The target, a gammaproteobacterial RNA-binding protein or one domain of it: MVIMLFNVPADASVDELRDFLAGHGMSDASDLELVPGDGSQPAATFRLPVSASVAETVAEHLKGKVWREHVLGAQALLMTSH

The starting binder, an antibody Fv: VH: QVQLQQSGPGLVKPSQTLSLTCTVAGGSVSSRYAYWSWIRQPAGKGLEWIGRIFYSRSTNYNPSLKSRVTISVDTSKNQFSLRLSSVTAEDTAVYYCARGSRPSSGSPKGMDVWGKGTTVTVSS VL: AIRMTQSPSSLSASVGDRVTITCQASQDVAVDLNWYQQKPGKAPKLLIYVLETLHTGVPSRFSGSGFGTDFTFTISSLQPEDIATYYCQQDNYFSATFGQGTKLEIK

Modelled complex:
């Protein structure tokens, strides 16, 4: 399942994203990608080997978390390519 | 198929350093898709995680053992090792080495390959 | 440090019974929860990782559930070969911690 984060720090690295996710109980996250926004709300995506219902719980768990003074949004993407 | 082969002494005197080695067969100790762990189990008791080492040589140690533990890698022999200093009778246990997997850029999937264990007795 | 507490410490059940073991973390570990089986005289075997995912070759009668701090391991229909001690484990980027184990016996 793929999960999207919104409002990530614009200068975040993949390694910083990995450390953040690991610190929040998602140490098995894979395919970490940073998606540059249009300059307003950068995004990121990652994959977890879990069911859709668990992925939705993870997204709700991440909503409102603060990372480097950014309040995150999150959404589970129910249609994944792989 | 990765296998782990353990070696090291079964008897250690108090105050000495326990040294154990785990040889990786069918894979590489330098794989960036794996991490290498030590776990122990006193007779009749539960599993206690000792620590682990990544390909980067970064380590994590159990806080209760951290001051006495060193885990290292020898790439020329395809091995990783445990050193536990200043042992007492409380360190008597079966010691296991184990591999965890890191698929792609992801985190561990848990410890999916284990050595058979080495019984270590700390006795005068 | 994260502590993991299993319940019960031991149990006996009959073949065909549904068996449930719980695990509680002292801190929120979200989905970073694994389950292991250890038979007497053998090294542990990984059964379940990332909360609910069965390791290759693990029978479908085994399952995991929960989230955050409260986790459940279930054997839907106990078989004679399931006699073992079962361990939960949090496994994050910084540390790994096992529960104290649950010894399962057949009546």
């Amino acid at each position: 399942m793929v999960i999207m984060l919104f409002n990530v720090p614009a200068d975040a690295s993949v390694d910083e994203l990995r450390d953040f996710l690991a610190g929040h109980g998602m140490s098995d996250a894979s395919d970490l990608e940073l998606v540059p926004g249009d300059g307003s709300q950068p995004a990121a995506t990652f994959r977890l080997p879990v069911s859709a219902s668990v992925a939705e719980t993870v997204a709700e768990h991440l909503k409102g978390k603060v990372w480097r003074e950014h309040v995150l949004g999150a959404q589970a993407l129910l249609m994944t390519s792989h | 198929q990765v296998q782990l082969q353990q070696s090291g002494p079964g008897l250690v005197k108090p105050s000495q350093t326990l040294s154990l080695t785990c040889t990786v067969a069918g894979g590489s100790v330098s794989s960036r898709y794996a991490y290498w762990s030590w776990i122990r189990q006193p007779a009749g008791k539960g599993l206690e995680w000792i620590g682990r080492i990544f390909y980067s040589r970064s380590t994590n140690y159990n806080p209760s053992l951290k001051s006495r533990v060193t885990i290292s890698v020898d790439t020329s022999k395809n091995q990783f090792s445990l050193r536990l200093s200043s042992v007492t009778a409380e360190d008597t246990a079966v010691y296991y080495c184990a591999r965890g997997s890191r698929p792609s850029s992801g985190s561990p999937k848990g410890m999916d390959v284990w050595g058979k264990g080495t019984t270590v007795t700390v006795s005068s | 440090a994260i502590r993991m507490t299993q319940s019960p410490s031991s149990l006996s059940a009959s073949v065909g019974d549904r068996v449930t073991i719980t695990c509680q973390a002292s801190q929120d570990v979200a989905v970073d929860l694994n389950w292991y089986q250890q038979k007497p005289g053998k090294a542990p075997k990984l059964l379940i990782y990332v909360l609910e995912t069965l390791h290759t070759g693990v029978p479908s009668r085994f399952s995991g559930s929960g989230f955050g701090t409260d986790f459940t391991f279930t054997i839907s229909s106990l078989q004679p070969e399931d006699i073992a001690t079962y361990y939960c484990q949090q496994d994050n980027y910084f540390s790994a911690t096992f529960g104290q184990g649950t010894k399962l016996e057949i009546k």

Heavy- and light-chain residues carry the prefixes H: and L:, numbered sequentially along each chain. Residues without a prefix, such as H61 or L48, belong to the target. All structures and binding changes here come from computation, with nothing measured in the lab.

The site combines two loops, around G25 to D28 and P49 to S51, with neighbouring helices. At the start, CDR-L1 lies along the first loop, CDR-L2 meets the second, and framework residue L:F67 rests on helical T57, V58 and H61. CDR-L3 reaches A22 and S27, and CDR-H3 reaches R18 and S27. Each mutant is compared with the parent, the best design so far.

## L:V29L

Q: I need a binder at least as good as the parent. Does L:V29L clear that bar?

A: Yes, it is predicted to roughly match it. The valine in CDR-L1 only grazes G25, and leucine does the same. An extra carbon seems to matter little at this edge of the interface, and the parent stays.

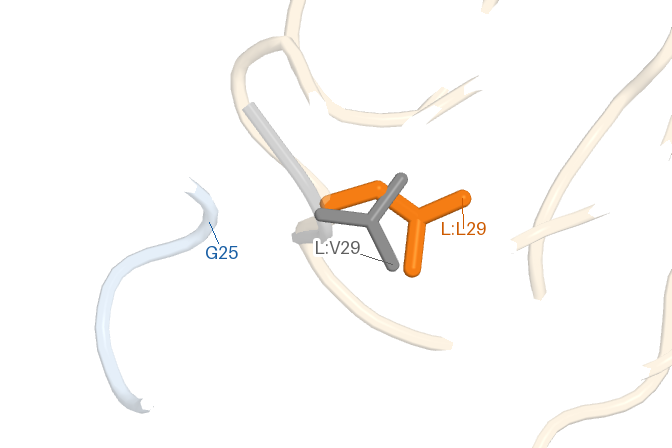
L:V29L beside G25, with the old side chain in gray, the new one in orange and the target in blue. In every panel, a dashed line is a polar contact in that particular model; a bond that most other predictions lack is treated as absent in the text.

## H:S105N

Q: How does binding shift, if at all, with H:S105N?

A: It hardly shifts in the prediction. The CDR-H3 serine has a backbone hydrogen bond to R18, while asparagine makes no lasting contact with the target. That bond appears dispensable, but the mutation brings no gain and is not kept.

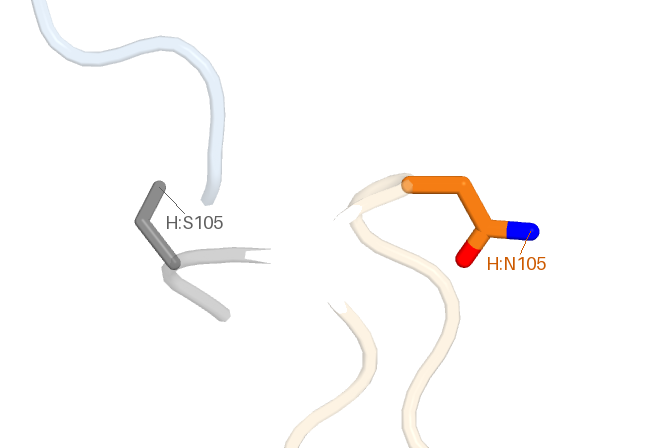
H:S105N, with the old binder laid onto the new pose and no target residue near enough to draw.

## L:D32Q

Q: Does L:D32Q lose affinity for the target?

A: Yes, predicted affinity drops. This CDR-L1 aspartate packs against G25, M26 and S27, pairs backbone to backbone with G25, and hydrogen-bonds to both the backbone and side chain of S27. Glutamine removes a negative charge near D28, but it is also longer and may not fit the same network. The mutant has no reliable modelled pose to confirm this, and the aspartate stays.

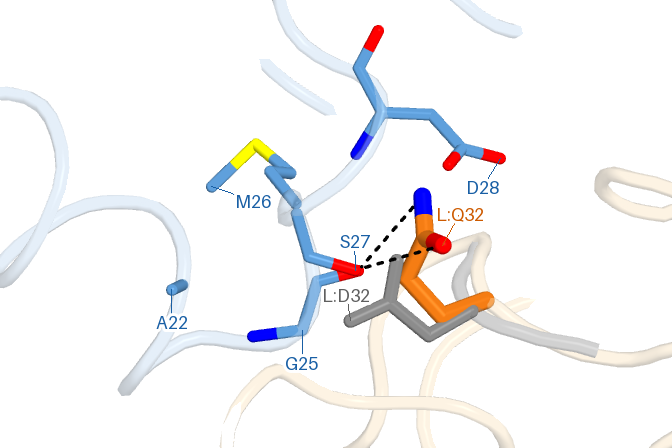
L:D32Q with A22, G25, M26, S27 and D28.

## L:E52V

Q: Assuming L:E52V were built, would it beat the parent at binding?

A: Probably not; it is predicted to fall short. The CDR-L2 glutamate hydrogen-bonds to the backbone and side chain of S51 and lies against V54. Valine's short hydrocarbon side chain cannot make such bonds, which is the likely cost, although the mutant's placement is uncertain. The glutamate is retained.

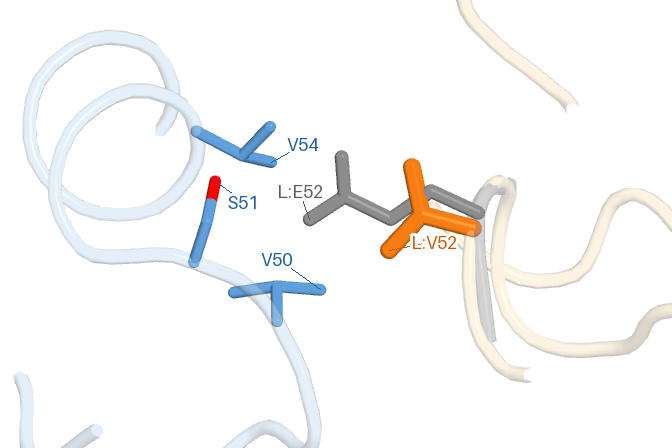
L:E52V laid onto the earlier design's pose, with V50, S51 and V54.

## L:A30K

Q: Is L:A30K a stronger binder, a weaker binder, or no change?

A: A much weaker binder, by prediction. The CDR-L1 alanine sits against G25, where the lack of a side chain lets the two proteins approach closely. A long, charged lysine plausibly cannot be housed there, though no dependable pose emerges to show it. The parent stands.

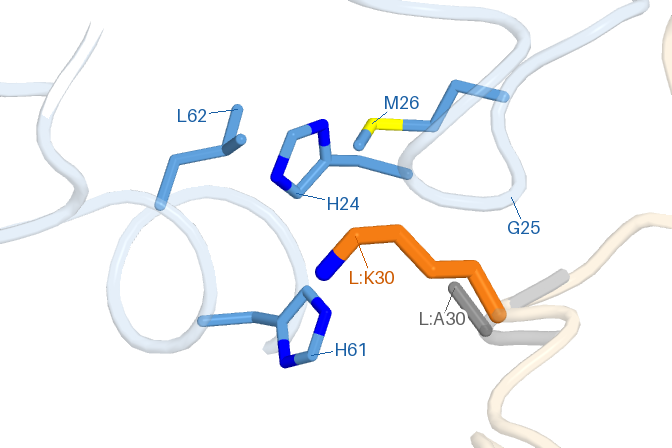
L:A30K laid onto the earlier design's pose, with H24, G25, M26, H61 and L62.

## L:T53V

Q: How does L:T53V rate as a change to binding?

A: Beneficial, according to the prediction. The CDR-L2 threonine hydrogen-bonds to the backbone of P49, whereas valine packs against that proline, and neighbouring L:E52 gains contact with V50. The swap replaces a hydroxyl with a methyl at nearly constant size, suggesting that nonpolar contact is worth more here than the hydrogen bond. This mutant becomes the parent.

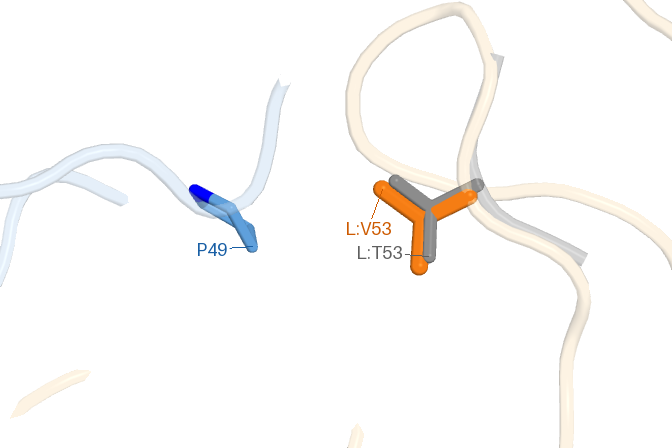
L:T53V next to P49.

## L:D32S

Q: Does L:D32S bind at least as well as the parent?

A: No, it is predicted to fall far short. Serine keeps the hydrogen bonds to G25 and S27 and adds another to the G25 backbone, but no longer packs against M26 or S27. Elsewhere, L:D91 gains a backbone hydrogen bond to S27 and L:Y93 contacts A22, while L:E52 loses V50. The smaller side chain may fill the space poorly, though these mixed changes do not fully explain so large a drop. The aspartate remains.

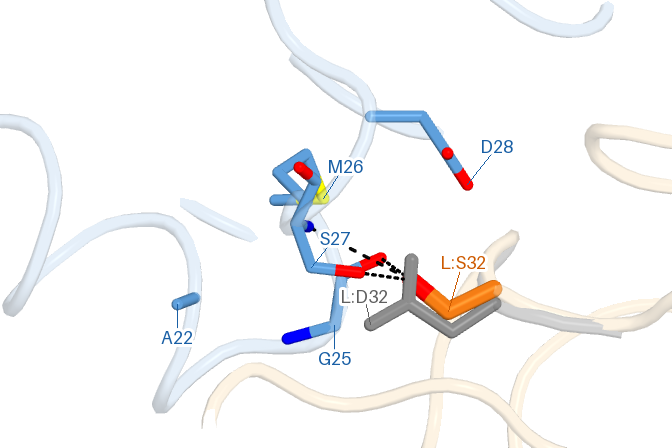
L:D32S with A22, G25, M26, S27 and D28.

## L:A30K alongside L:V53

Q: With L:V53 now in the parent, which way does L:A30K shift binding, if at all?

A: Predicted binding shifts sharply downward. Alanine still lies against G25 in this parent, and the lysine mutant again cannot be placed with confidence. The same result in both backgrounds supports the idea that this spot has little room for a long, charged residue. Alanine stays.

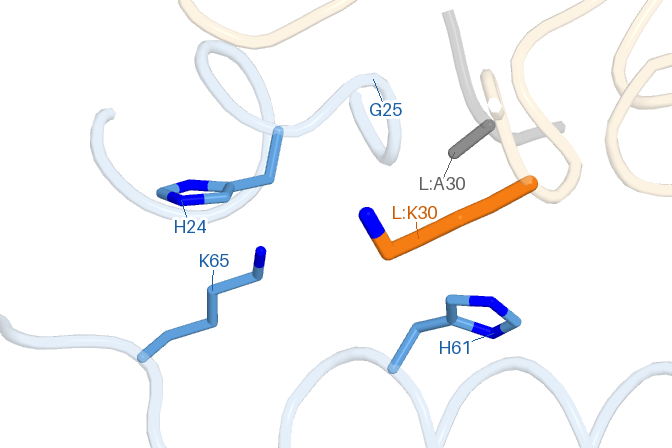
L:A30K with H24, G25, H61 and K65.

## L:D32N

Q: Does L:D32N give up affinity?

A: Yes, affinity is predicted to fall. Asparagine is nearly the shape of aspartate and preserves the hydrogen bonds to G25 and S27, while L:D91 gains a backbone bond to S27. Yet the packing against M26 and S27 disappears. Glutamine, serine and asparagine all remove the like charge near D28 and all fare worse, so the carboxylate's fit to this loop seems to outweigh any repulsion. The parent is unchanged.

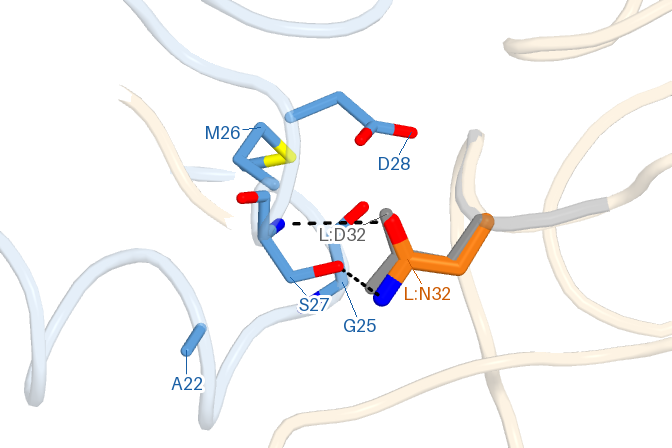
L:D32N with A22, G25, M26, S27 and D28.

## H:G110K

Q: If H:G110K were made, would it outdo the parent?

A: Most likely yes, going by the prediction. Neither glycine nor lysine holds a steady target contact at this CDR-H3 position, and the only new contact is between L:Y93 and A22. The contacts therefore leave the gain largely unexplained. Lysine might restrict the loop's flexibility or offer a favourable charge toward acidic D28. The mutation is carried forward.

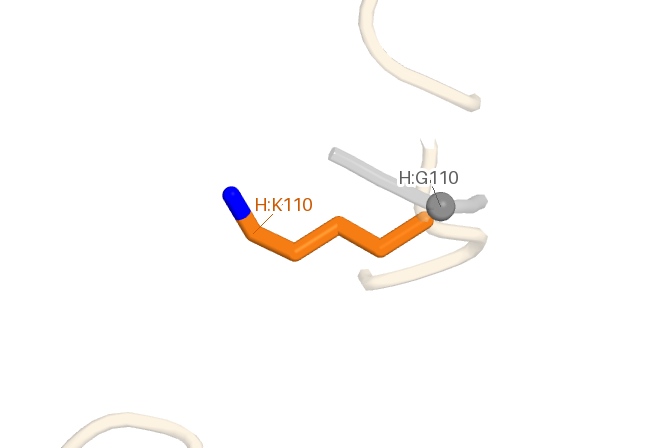
H:G110K, with no target residue close enough to draw.

## L:V29E

Q: Which bin does L:V29E go in: stronger, weaker or unchanged?

A: Weaker, and by a large predicted margin. Valine only brushes G25, while glutamate packs against V54 and hydrogen-bonds to T57. However, these contacts belong to a different binding pose, so they are not simple additions to the old interface. Since leucine is tolerated, a charge here may unsettle the way CDR-L1 sits on the target. Valine is retained.

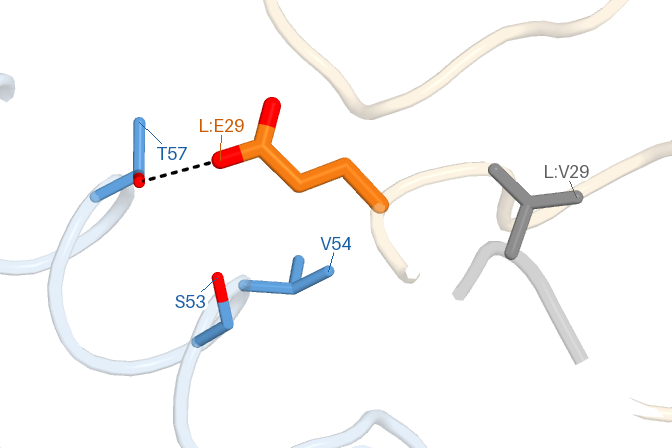
L:V29E, with the old binder laid onto the new pose, beside S53, V54 and T57.

## H:K109R

Q: How would you rate H:K109R for binding?

A: Neutral, as modelled. The CDR-H3 lysine packs against S27 and D28 and makes a backbone hydrogen bond and a salt bridge with D28. Arginine keeps the positive charge but only skims D28. The lysine's contacts apparently contribute less than their appearance suggests, and the parent stays.

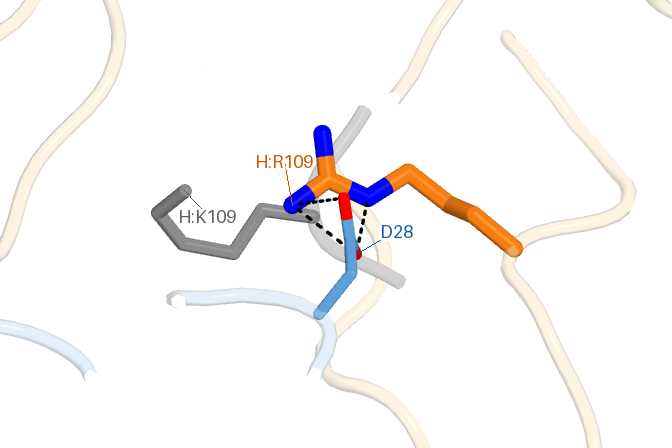
H:K109R beside D28, with the old binder laid onto the new pose.

## H:P108R

Q: Does H:P108R at least hold the parent's level of binding?

A: Yes, the two are predicted to be about even. The CDR-H3 proline rests against D28, and arginine keeps that contact while adding a salt bridge. The ion pair may only repay the cost of shedding water and giving up proline's rigidity. The mutation is not adopted.

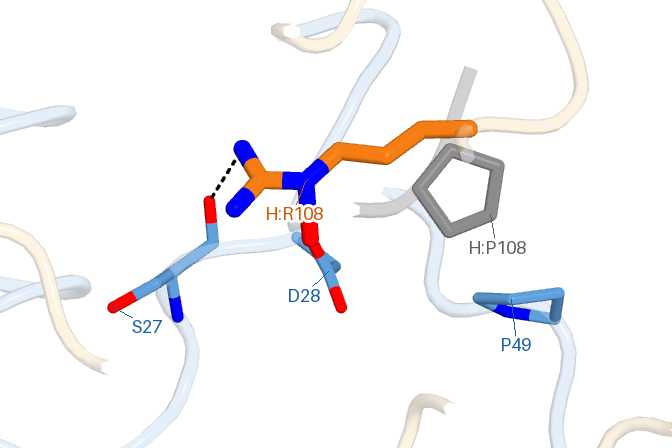
H:P108R with S27, D28 and P49.

## H:K109P

Q: What shift in binding, if any, comes with H:K109P?

A: Essentially none is predicted. Proline gives up the lysine's packing on S27 and D28, along with its hydrogen bond and salt bridge, and forms no stable contact of its own. Together with the arginine result, this suggests that the interface depends little on this side chain. The parent keeps its lysine.

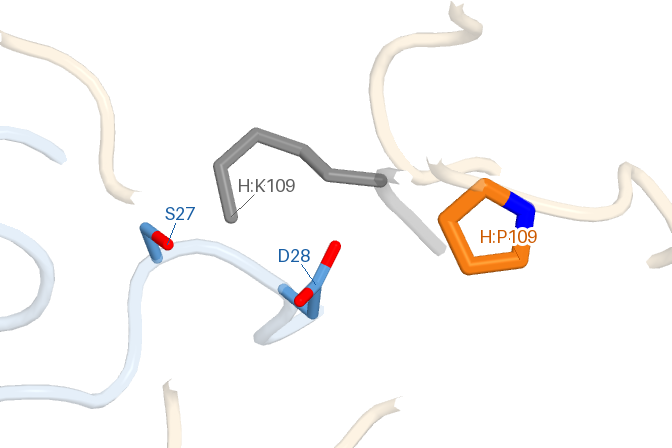
H:K109P with S27 and D28.

## L:V50W

Q: Is affinity lost with L:V50W?

A: Yes, the predicted loss is large. This CDR-L2 valine packs against D28 and P49, bridging the two target loops. Tryptophan is also hydrophobic, but its double ring is probably too bulky for that space. Crowding remains an inference because the mutant yields no trustworthy pose. Valine stays.

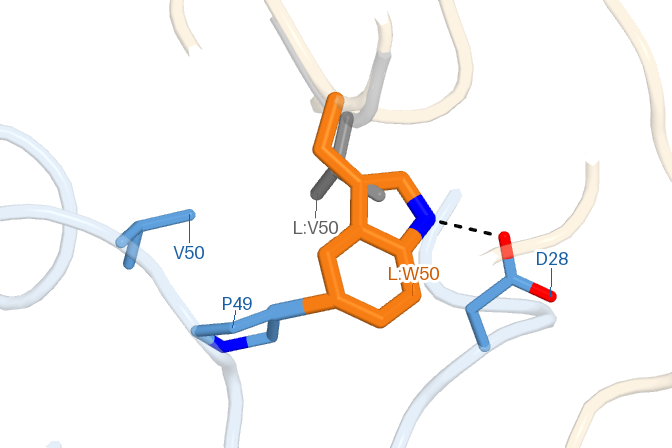
L:V50W with the target's D28, P49 and V50.

## L:V53D

Q: Supposing L:V53D were built, would it bind better than the parent?

A: Probably not; it is expected to fall far behind. Valine packs against P49, whereas aspartate scarcely reaches it. A carboxylate is costly to pull out of water, and a proline ring offers little in return. The order of valine, then threonine, then aspartate fits a preference for nonpolar side chains here, and valine is kept.

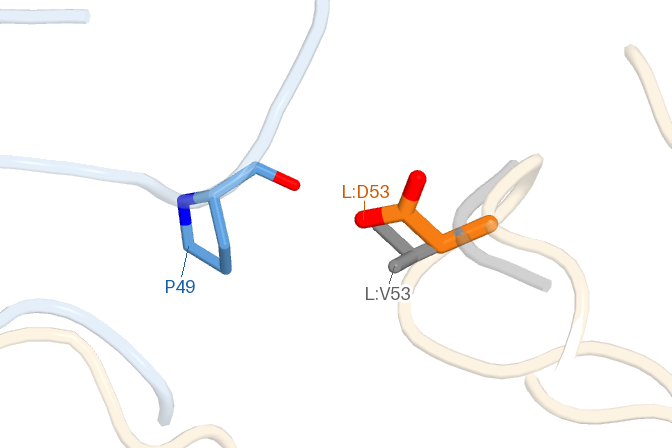
L:V53D next to P49.

## H:S107F

Q: Would you sort H:S107F as stronger, weaker or no different?

A: Stronger, in the prediction. This CDR-H3 serine hydrogen-bonds to the S27 backbone in the starting design, but has no persistent contact in the current parent. Phenylalanine packs against P49 and the strand residue L48. In addition, H:R102 forms a salt bridge with D28, and H:K110 now packs against D28. The ring probably covers available hydrophobic surface and helps seat the rest of the loop. This mutant becomes the parent.

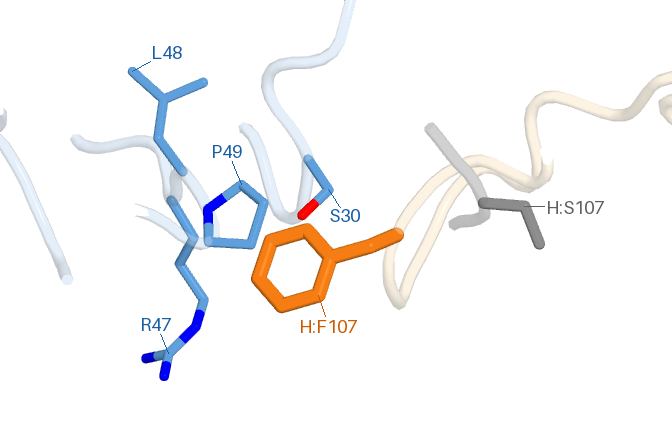
H:S107F with S30, R47, L48 and P49.

## H:P103L

Q: What is the rating for H:P103L as a change to binding?

A: Harmful, the prediction indicates. The CDR-H3 proline has no steady target contact, and leucine makes only glancing contact with A29 and S30. Meanwhile, the salt bridge from H:R102 to D28 and the backbone hydrogen bond from H:G106 to S30 are lost. Proline likely holds the loop in a shape that lets its neighbours bind, and it is retained.

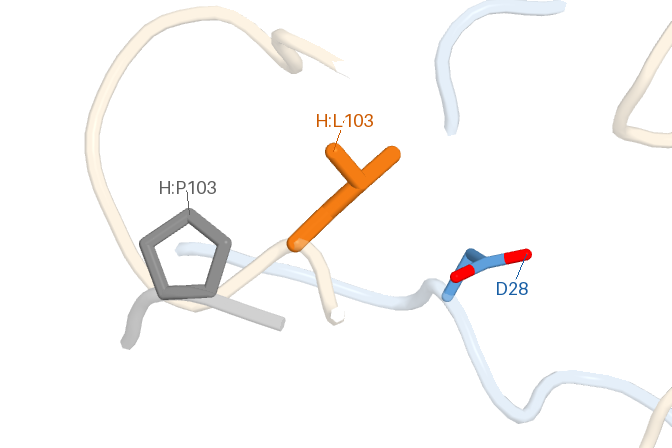
H:P103L near D28, with the old binder laid onto the new pose.

## What the target wants

The best design carries L:T53V, H:G110K and H:S107F. It is predicted to bind far better than the start, with a confidently modelled interface.

Its sequence: VH: QVQLQQSGPGLVKPSQTLSLTCTVAGGSVSSRYAYWSWIRQPAGKGLEWIGRIFYSRSTNYNPSLKSRVTISVDTSKNQFSLRLSSVTAEDTAVYYCARGSRPSSGFPKKMDVWGKGTTVTVSS VL: AIRMTQSPSSLSASVGDRVTITCQASQDVAVDLNWYQQKPGKAPKLLIYVLEVLHTGVPSRFSGSGFGTDFTFTISSLQPEDIATYYCQQDNYFSATFGQGTKLEIK

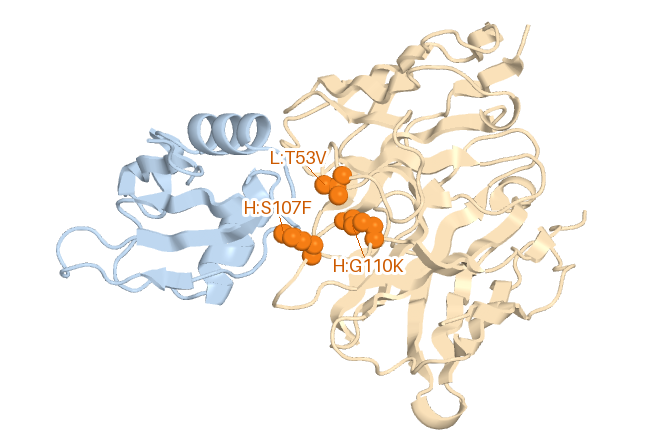
The whole final complex, with the target in pale blue, the binder in pale orange and the side chains that differ from the start as orange spheres.

The predictions favor a close fit to the loop from G25 to D28: a small L:A30, the backbone of L:V31 paired with G25, and aspartate at L:32 bonding to S27. Position L:29 accepts valine or leucine.

Around L48 and P49, they favor hydrophobic side chains of suitable size, with compact valines at L:50 and L:53 and an aromatic ring at H:107. Next door, S51 suits the hydrogen-bonding glutamate at L:52. L:L51, L:F67 and L:Y93 pack against the helices, though no mutant tests their importance.

In CDR-H3, the predictions favor proline at H:103 and lysine at H:110, which ends up joining H:R102 in salt-bridging D28. Adding a salt bridge at H:108 or removing one at H:109 makes little computed difference, as does asparagine at H:105.

The changes to avoid, on these predictions, are lysine at L:30, acidic residues at L:29 or L:53, tryptophan at L:50, valine at L:52, leucine at H:103, and even close polar substitutes for L:D32.